Client: The target is a DUF7742 domain-containing protein from Paracoccaceae, possibly just one domain of it: MRTITHADVVRVARSVMRVPEPCVRAEISRYLAQAHAADLYRKRFGRIHPFWGNGSLGGAVPHLPAGCMEHSLSSPAYLRAIASVIEAVLDWRDRAE

My starting antibody Fv is: VH: EVQLVESGGGLVQPGGSLRLSCAASGFTLDDGEVHWVRQAPGKGLEWVARIDLEDGTTRYADSVKGRFTISADTSKNTAYLQMNSLRAEDTAVYYCAKAVQDDDDDGQYVWGQGTLVTVSS VL: DIQMTQSPSSLSASVGDRVTITCRASQDISSFGYSFLAWYQQKPGKAPKLLIYWTNKLQSGVPSRFSGSGSGTDFTLTISSLQPEDFATYYCQQGLKKTDTFGQGTKVEIK

Co-folded model of the target and the binder:
């Protein structure tokens, strides 16, 4: 998987704001796996994955709906979404190690 | 048009060292992975090592870990395999291989012709 | 390292035959409904050639008589109608884990 940026974390957090809480971690894990697969697709076969992009985490996230609002770090729901993304990334790195 | 060319093979005694080169032409070694794969005489393919050209991450087969080092020099458009503490079982034809990165999904997968390494007393 | 076991080790077939080669991994190499498996063809004295990538994707310039399938631990290369130019040794390769692994090869001889 390519280097994860703060913009990638924000994009994933925004995409899971409407996901029911019990499903959030599974959804984030799916994005991480898709980004990893797209990265391998690019590195080893020289191609961009048609659905999952070029291997960036943000590129694996579906297009956000039109009119999706910016969220404030003062929003507890948004902070929880960000924390969930960070925890999932840490768990992913531990398993990859 | 696109090509990989290995060089640097030869005869070496056990415990010796060699450095193999994999020179690219027709494309740039600036993204993706370079792989080294070897084939002992009359045997199958054995993956040896890879390098990720984006972040420099390397991986090695257990049979060569600690003895071989893969690297790349983008200014020379060339990848390398430094082989130390060579053993008779390292005798093989060594290939380098790479997918040519292509945003148009018209990619090519390129192998070099191979270079023979013989480790013998 | 993951062991990749091909079957059969060799076979003889006639032009026009359907040929099936299998590859079994020592552990599951699938992830989220995809498997990172490639198939290569090698003719005597030549470097290998990529045939199939991503389990079932046909490499550019490879005839459509070649196809791949499988998931988990069991994978298959199929040649639907064998041609004289198809005599070669075939290798599977996995690359999802930290290291890559080739199968031991399957030699296809034309009768």
């Amino acid at each position: 998987m390519r280097t994860i940026t703060h913009a990638d974390v924000v994009r994933v957090a925004r995409s899971v704001m409407r996901v029911p809480e019990p499903c959030v971690r599974a959804e984030i894990s799916r994005y991480l796996a898709q980004a990893h697969a797209a990265d391998l697709y690019r590195k080893r076969f020289g191609r961009i994955h048609p659905f999952w992009g070029n291997g960036s985490l943000g590129g694996a996230v579906p297009h956000l709906p039109a009119g999706c609002m910016e969220h404030s770090l003062s929003s507890p729901a948004y902070l929880r979404a960000i924390a969930s993304v960070i925890e999932a990334v840490l768990d992913w790195r531990d398993r990859a190690e | 048009e696109v090509q990989l060319v290995e060089s640097g093979g030869g005869l070496v005694q056990p415990g010796g060292s060699l450095r193999l080169s994999c020179a690219a032409s027709g494309f740039t070694l600036d993204d993706g992975e370079v792989h080294w794969v070897r084939q002992a005489p009359g045997k199958g393919l054995e993956w040896v090592a890879r390098i990720d050209l984006e972040d420099g991450t390397t991986r090695y087969a257990d049979s060569v870990k600690g003895r071989f080092t893969i690297s790349a020099d983008t200014s020379k458009n060339t990848a390398y395999l430094q082989m130390n503490s060579l053993r008779a079982e390292d005798t093989a034809v060594y290939y380098c291989a790479k997918a040519v990165q292509d945003d148009d999904d018209d990619g090519q997968y390129v192998w070099g012709q191979g270079t023979l390494v013989t480790v013998s007393s | 390292d993951i062991q990749m076991t091909q079957s059969p080790s060799s076979l003889s077939a006639s032009v026009g035959d359907r040929v099936t080669i299998t590859c079994r991994a020592s552990q599951d190499i699938s992830s989220f409904g995809y498997s990172f498996l490639a198939w290569y063809q090698q003719k005597p004295g030549k470097a290998p050639k990529l045939l199939i990538y991503w389990t079932n994707k046909l490499q550019s310039g490879v005839p459509s008589r070649f196809s791949g399938s499988g998931s988990g631990t069991d994978f298959t290369l199929t040649i639907s109608s064998l041609q004289p130019e198809d005599f070669a040794t075939y290798y599977c390769q996995q690359g999802l884990k930290k290291t890559d692994t080739f199968g031991q090869g399957t030699k296809v001889e034309i009768k």

What is the site like?

Consultant: It is mostly helical, with a basic stretch, R42, K43 and R44, beside a hydrophobic surface around A37, L40 and F45. Acidic VH residues face the former, and VL aromatics the latter. Binder residues carry VH or VL here, numbered sequentially along each chain; unlabelled residues are the target's. All structures and binding outcomes come from computational prediction, not measurement.

Client: Does VL Y34→F + VL G95→F improve or worsen binding?

Consultant: It greatly improves predicted binding. In CDR-L1, VL Y34 rests against W52; without the hydroxyl, the ring also reaches A33 and A37. In CDR-L3, VL F95 gives up glycine's backbone hydrogen bond to R44 but lies against L40, R44 and F45. Covering more nonpolar surface probably helps, though this mutant cannot divide the credit. It becomes the incumbent, the best design so far.

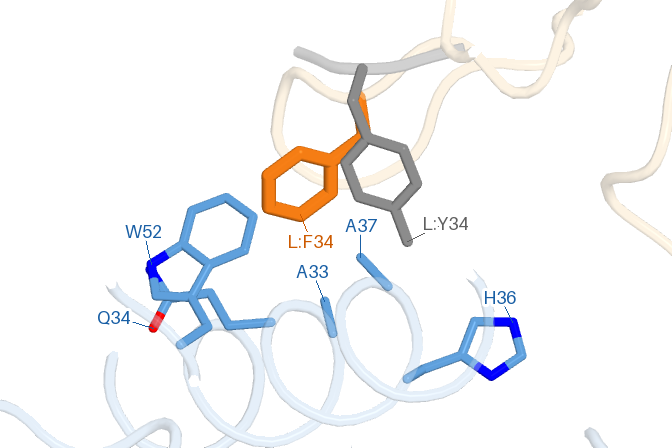
VL Y34→F near target A33, A37 and W52, with the old side chain gray, the new one orange and target residues blue. Dashes in these pictures mark polar contacts in a single prediction; a bond that most other predictions lack is treated as absent in the text.

Client: Suppose I introduce VH D102→E + VL K98→I. What happens?

Consultant: Predicted binding decreases. VH 102, in CDR-H3, only grazes G46 either way. VL K98, in CDR-L3, lies against E97 and hydrogen-bonds to its backbone, whereas isoleucine has no side-chain donor and just brushes A96 and E97. That loss is the likelier cause, and the incumbent stays.

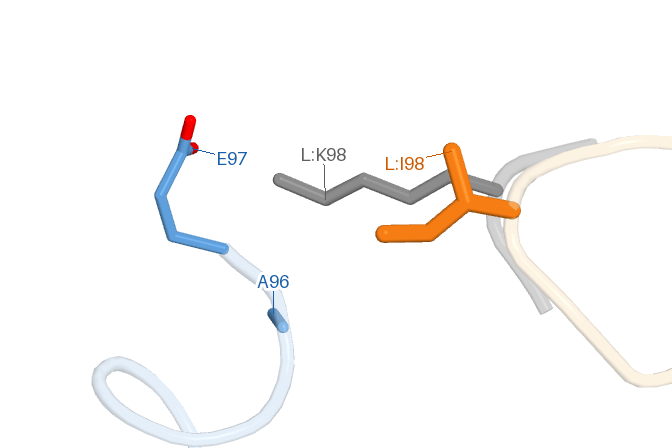
VL K98→I beside target A96 and E97.

Client: Claim: VH G32→N + VL F95→Y + VL D100→Y binds better than the incumbent. Agree?

Consultant: Disagree; it is predicted to bind far worse. VH N32, in CDR-H1, adds a hydrogen bond to R42, but neighbouring VH E33 loses its bonds to K43, and VH Q101 its bond to R42. VL Y95 regains the backbone bond to R44 but leaves L40. VL Y100 replaces a salt bridge to R44 with a hydrogen bond and packing. Weaker charge pairing and lost hydrophobic contact could both contribute.

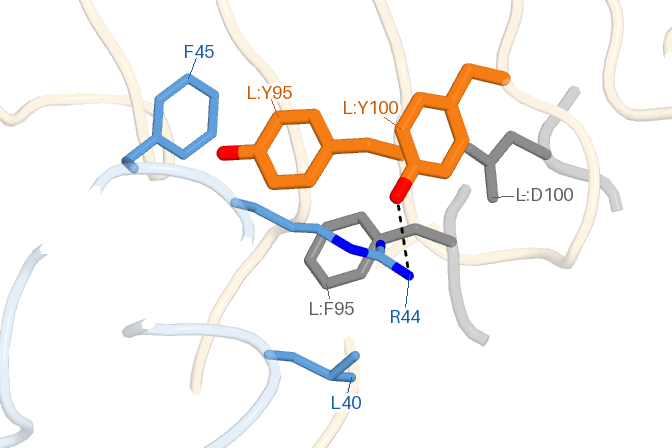
VL F95→Y and VL D100→Y with target L40, R44 and F45.

Client: Does VL K98→E lose or gain affinity?

Consultant: It loses predicted affinity. Glutamate has no lasting target contact, and the VH E33 salt bridge to K43 also goes. E97 is acidic and ends the target sequence, so lysine plausibly suits it. Neither glutamate nor isoleucine can supply lysine's charge or hydrogen bond.

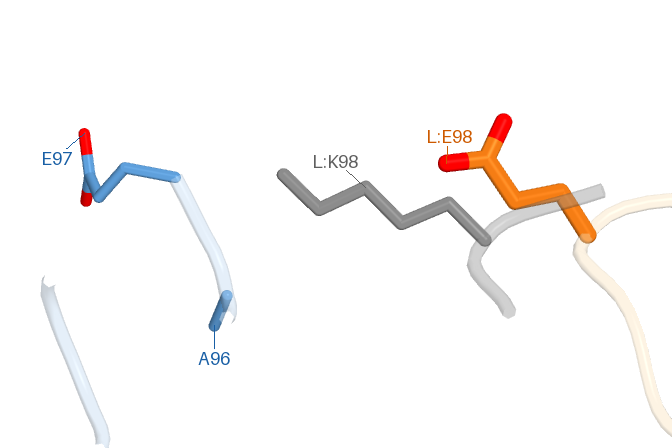
VL K98→E near target A96 and E97.

Client: Does VL K97→F reduce affinity?

Consultant: No, predicted affinity stays about the same. This CDR-L3 lysine has no stable contact, while phenylalanine settles against H36, W92, R95 and A96. VL L96 gains a backbone bond to H36, and VH H35 engages R44 as VL F95 lets go of it. The contacts don't explain the lack of gain, and the incumbent stays.

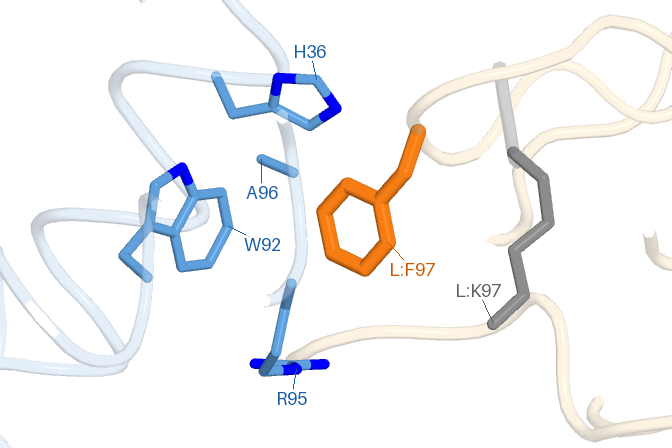
VL K97→F among target H36, W92, R95 and A96.

Client: Is VH D52→E + VH Q101→L + VL F34→P better or worse for binding?

Consultant: Far worse, as modelled. VH E52, in CDR-H2, keeps the salt bridge to K43. VH L101, in CDR-H3, touches G46 but cannot make glutamine's hydrogen bond to the R42 backbone. VL P34 loses A33 and A37 and scarcely reaches W52. I suspect the missing ring and amide, and proline may also reshape the loop.

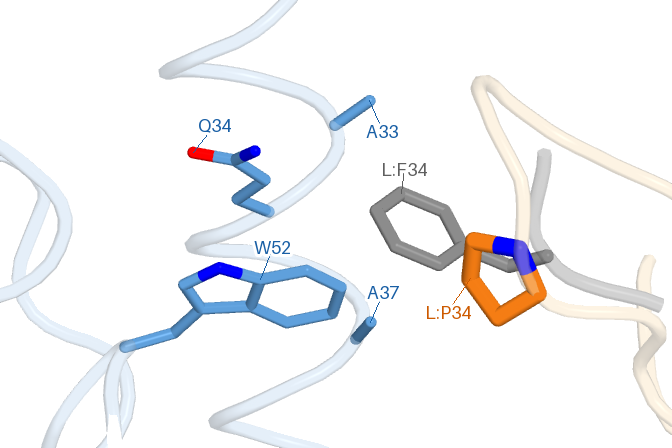
VL F34→P facing target A33, Q34, A37 and W52.

Client: What happens with VH Q101→N + VH D106→M?

Consultant: Binding is expected to decrease. Asparagine touches G46 but loses the bond to the R42 backbone, perhaps because it is shorter than glutamine. Further along CDR-H3, methionine loses the backbone hydrogen bond that VH D106 makes to R47. Either could be responsible.

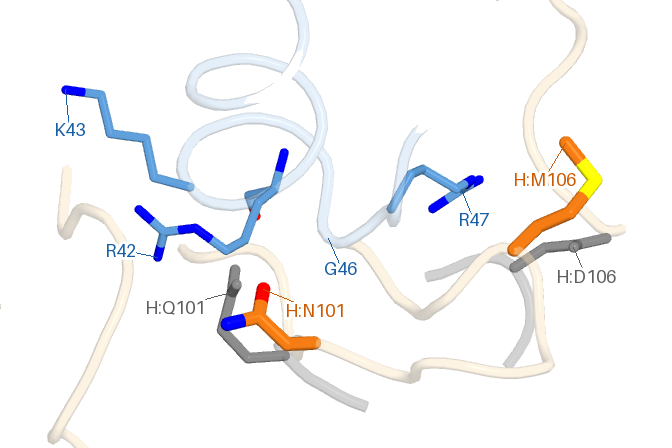
VH Q101→N and VH D106→M with target R42, K43, G46 and R47.

Client: Claim: VH V100→T is a better binder. Agree?

Consultant: Disagree; the prediction is about equal. These similarly shaped side chains only skim G46 from CDR-H3, so the hydroxyl seems to have little to offer the target. The incumbent is unchanged.

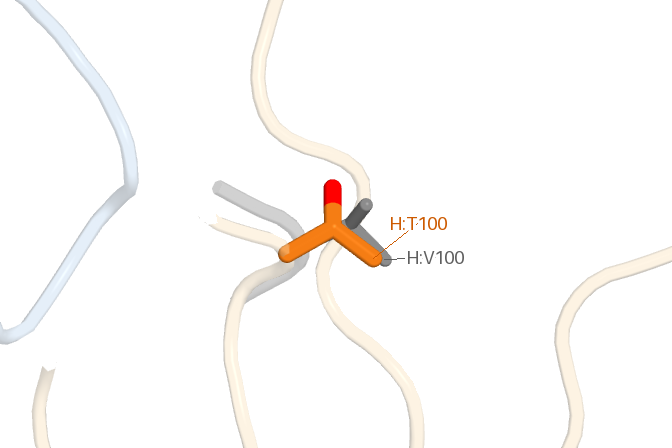
VH V100→T, with no target residue close enough to draw.

Client: Does VH D31→E + VH D52→Y + VL S31→D lose or gain affinity?

Consultant: It loses a great deal of predicted affinity, and the complex cannot be placed reliably, so its contacts are unknown. In the incumbent, VH D31 pairs with R42 and VH D52 with K43, while VL S31 has no regular partner. Tyrosine cannot form a salt bridge, making it a suspect, but no replacement is isolated.

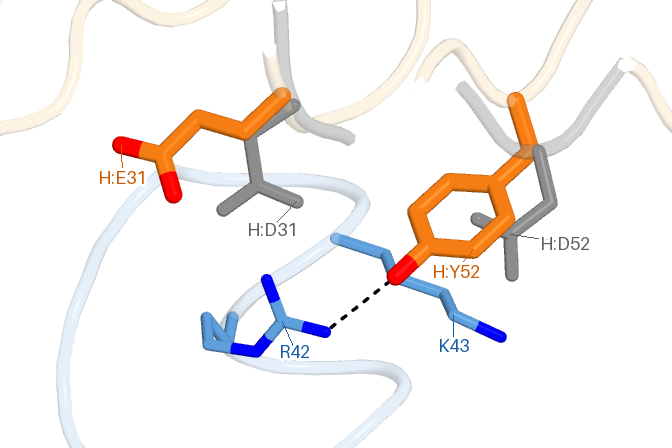
VH D52→Y and VH D31→E near target R42 and K43.

Client: Does VH V100→T + VH D106→P + VL K97→F reduce affinity?

Consultant: No, it raises predicted affinity, and all three carry forward in the new incumbent. VL F97 again meets H36, W92, R95 and A96, VH H35 bonds to R44, and VL F36 adds A37. VH T100 remains marginal, and VH P106 loses the backbone bond to R47. The other two replacements look neutral alone, so the gain may come from proline stiffening CDR-H3 or from the combination.

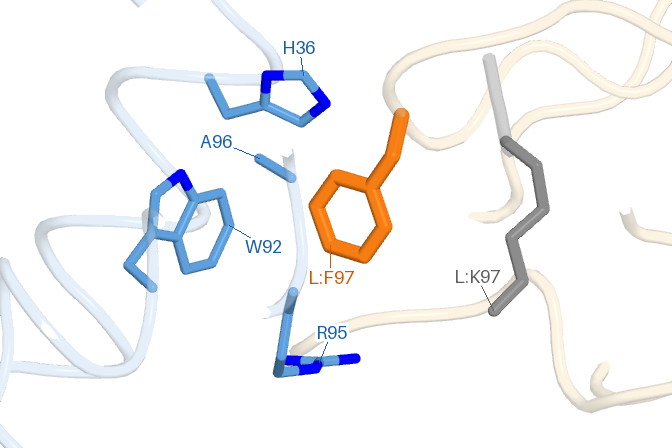
VL K97→F with target H36, W92, R95 and A96.

Client: Does VL F32→W + VL F36→L improve or worsen binding?

Consultant: It worsens it sharply in the prediction. In CDR-L1, VL F32 lies along S29, R30 and A33; tryptophan keeps A33 and reaches W92 but abandons the others. VL F36 covers H36, A37 and L40, whereas leucine hardly reaches L40. The VH E33 salt bridge to K43 goes too. Shape appears to matter here as well as hydrophobicity.

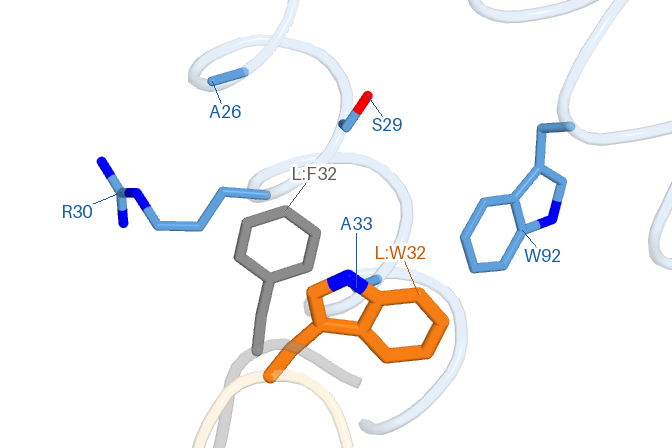
VL F32→W near target A26, S29, R30, A33 and W92.

Client: Suppose I introduce VH G32→A + VH D55→Y + VL F36→Y.

Consultant: Predicted binding falls steeply, with no trustworthy arrangement of the complex. In the incumbent, VH G32 sits at the edge of R42 and K43, and VH D55 has no persistent contact. A side chain at VH 32 might disturb the loop, or a hydroxyl at VL 36 might fit poorly by A37 and L40, but both are conjecture.

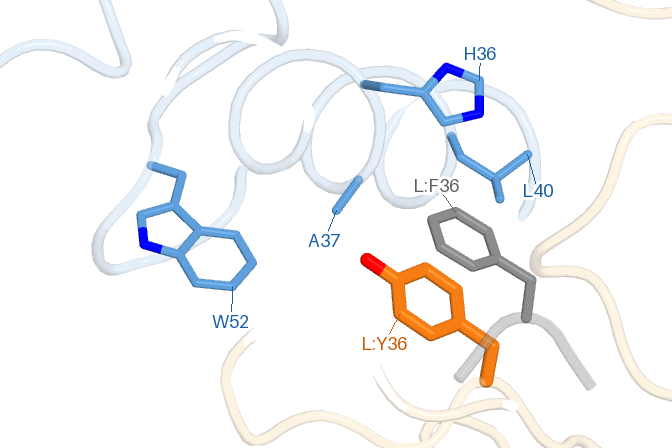
VL F36→Y near target H36, A37, L40 and W52.

Client: Claim: VL S31→L binds better than the incumbent. Agree?

Consultant: Agree, it is predicted to bind better and becomes the incumbent. Serine in CDR-L1 only just reaches A33, while leucine nestles against A33 and W92. It probably extends the hydrophobic interface, with no contacts lost elsewhere.

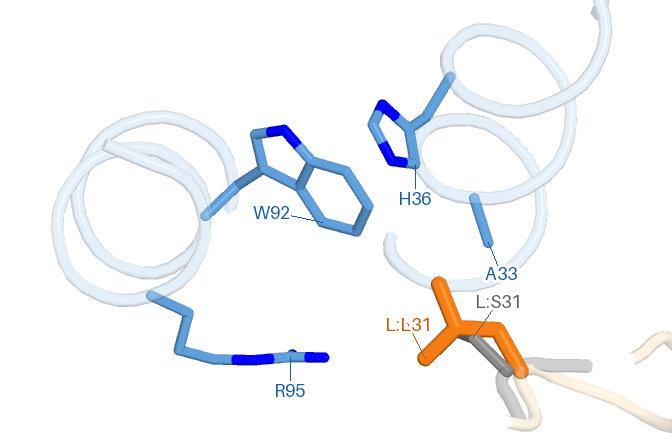
VL S31→L near target A33, H36, W92 and R95.

Client: Does VH V34→I lose or gain affinity?

Consultant: Neither, by the prediction. This CDR-H1 position stays out of contact with either side chain, so the extra carbon presumably adds nothing to the interface. Valine stays.

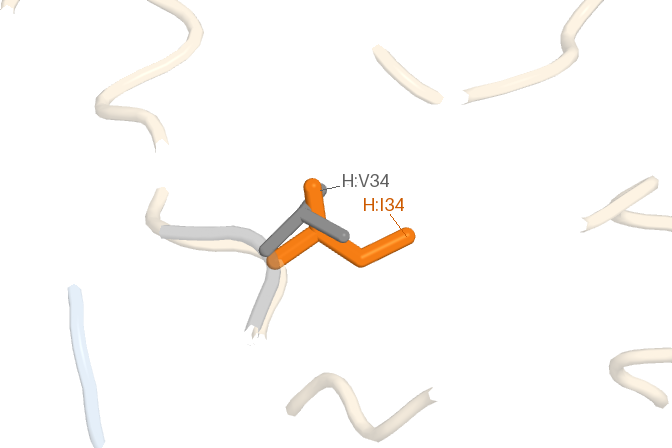
VH V34→I, with no target residue near enough to show.

Client: Does VH E33→W + VH Q101→W + VL L31→I reduce affinity?

Consultant: Yes, predicted affinity drops heavily. VH W33 lies against L40, K43 and R44 and keeps the backbone bond to K43, but forfeits the salt bridges to K43 and R44. VH W101 retains G46 while losing the hydrogen bonds to the R42 and K43 backbone. VL I31 keeps A33 but loses W92. Bulk seems a poor substitute for polar pairing, though the blame cannot be apportioned.

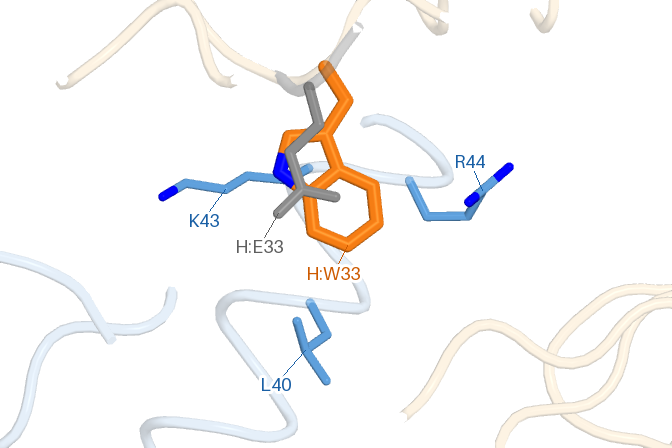
VH E33→W against target L40, K43 and R44.

Client: Does VL F95→G improve or worsen binding?

Consultant: It greatly worsens predicted binding. Restoring glycine recovers the backbone bond to R44 but removes the packing on L40 and F45, and VH H35 loses R44. This isolates the ring's contribution: here it appears to be worth much more than that hydrogen bond.

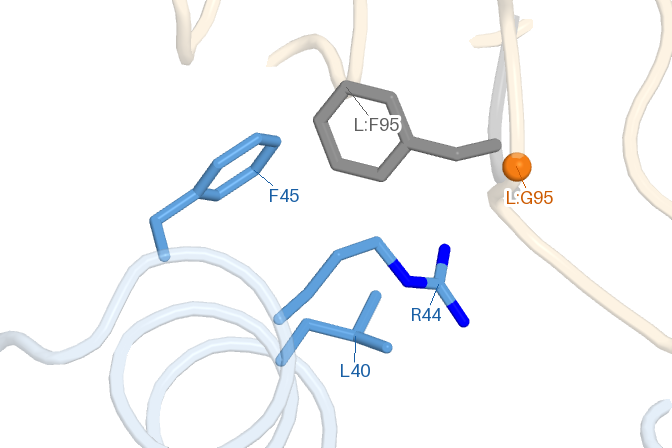
VL F95→G beside target L40, R44 and F45.

Client: Which design is best overall?

Consultant: The one carrying VH V100→T + VH D106→P + VL S31→L + VL Y34→F + VL G95→F + VL K97→F. It is predicted to bind far better than the start, with a confidently modelled interface.

Its sequence is: VH: EVQLVESGGGLVQPGGSLRLSCAASGFTLDDGEVHWVRQAPGKGLEWVARIDLEDGTTRYADSVKGRFTISADTSKNTAYLQMNSLRAEDTAVYYCAKATQDDDDPGQYVWGQGTLVTVSS VL: DIQMTQSPSSLSASVGDRVTITCRASQDISLFGFSFLAWYQQKPGKAPKLLIYWTNKLQSGVPSRFSGSGSGTDFTLTISSLQPEDFATYYCQQFLFKTDTFGQGTKVEIK

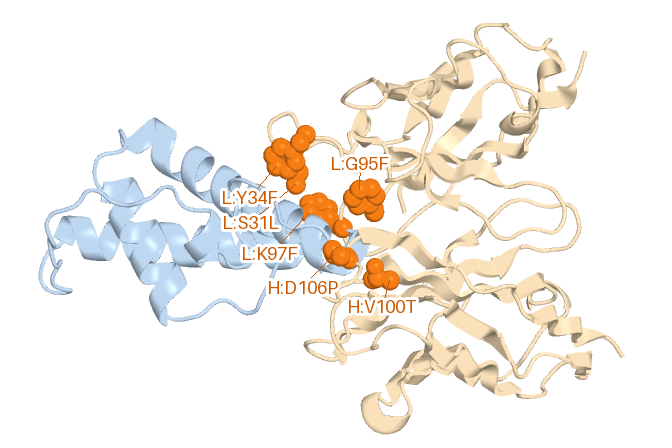
The final complex, with the target pale blue, the binder pale orange and side chains that differ from the start as orange spheres.

Client: What does this target want from a binder?

Consultant: The predictions favor well-fitted hydrophobic side chains over A33, A37, L40, F45 and W92. The clearest cases are phenylalanine at VL 95 and leucine at VL 31. Phenylalanines at VL 32, 34 and 36 and VL W54 complete that surface, while VL F97 fits but gives no gain alone.

For R42, K43 and R44, they favor keeping the acids at VH 31, 33, 52 and 54 and VL 100, with VH Q101 bonding to the target backbone. Lysine at VL 98 suits E97.

They argue against reversing that lysine's charge or removing the VL 95 ring. Less certainly, because these replacements come in groups, they disfavor aromatics in place of the salt-bridging acids, altering the CDR-L1 phenylalanines, and replacing VH G32 or VH Q101. Conservative replacements at VH 34 and 100 make little predicted difference alone.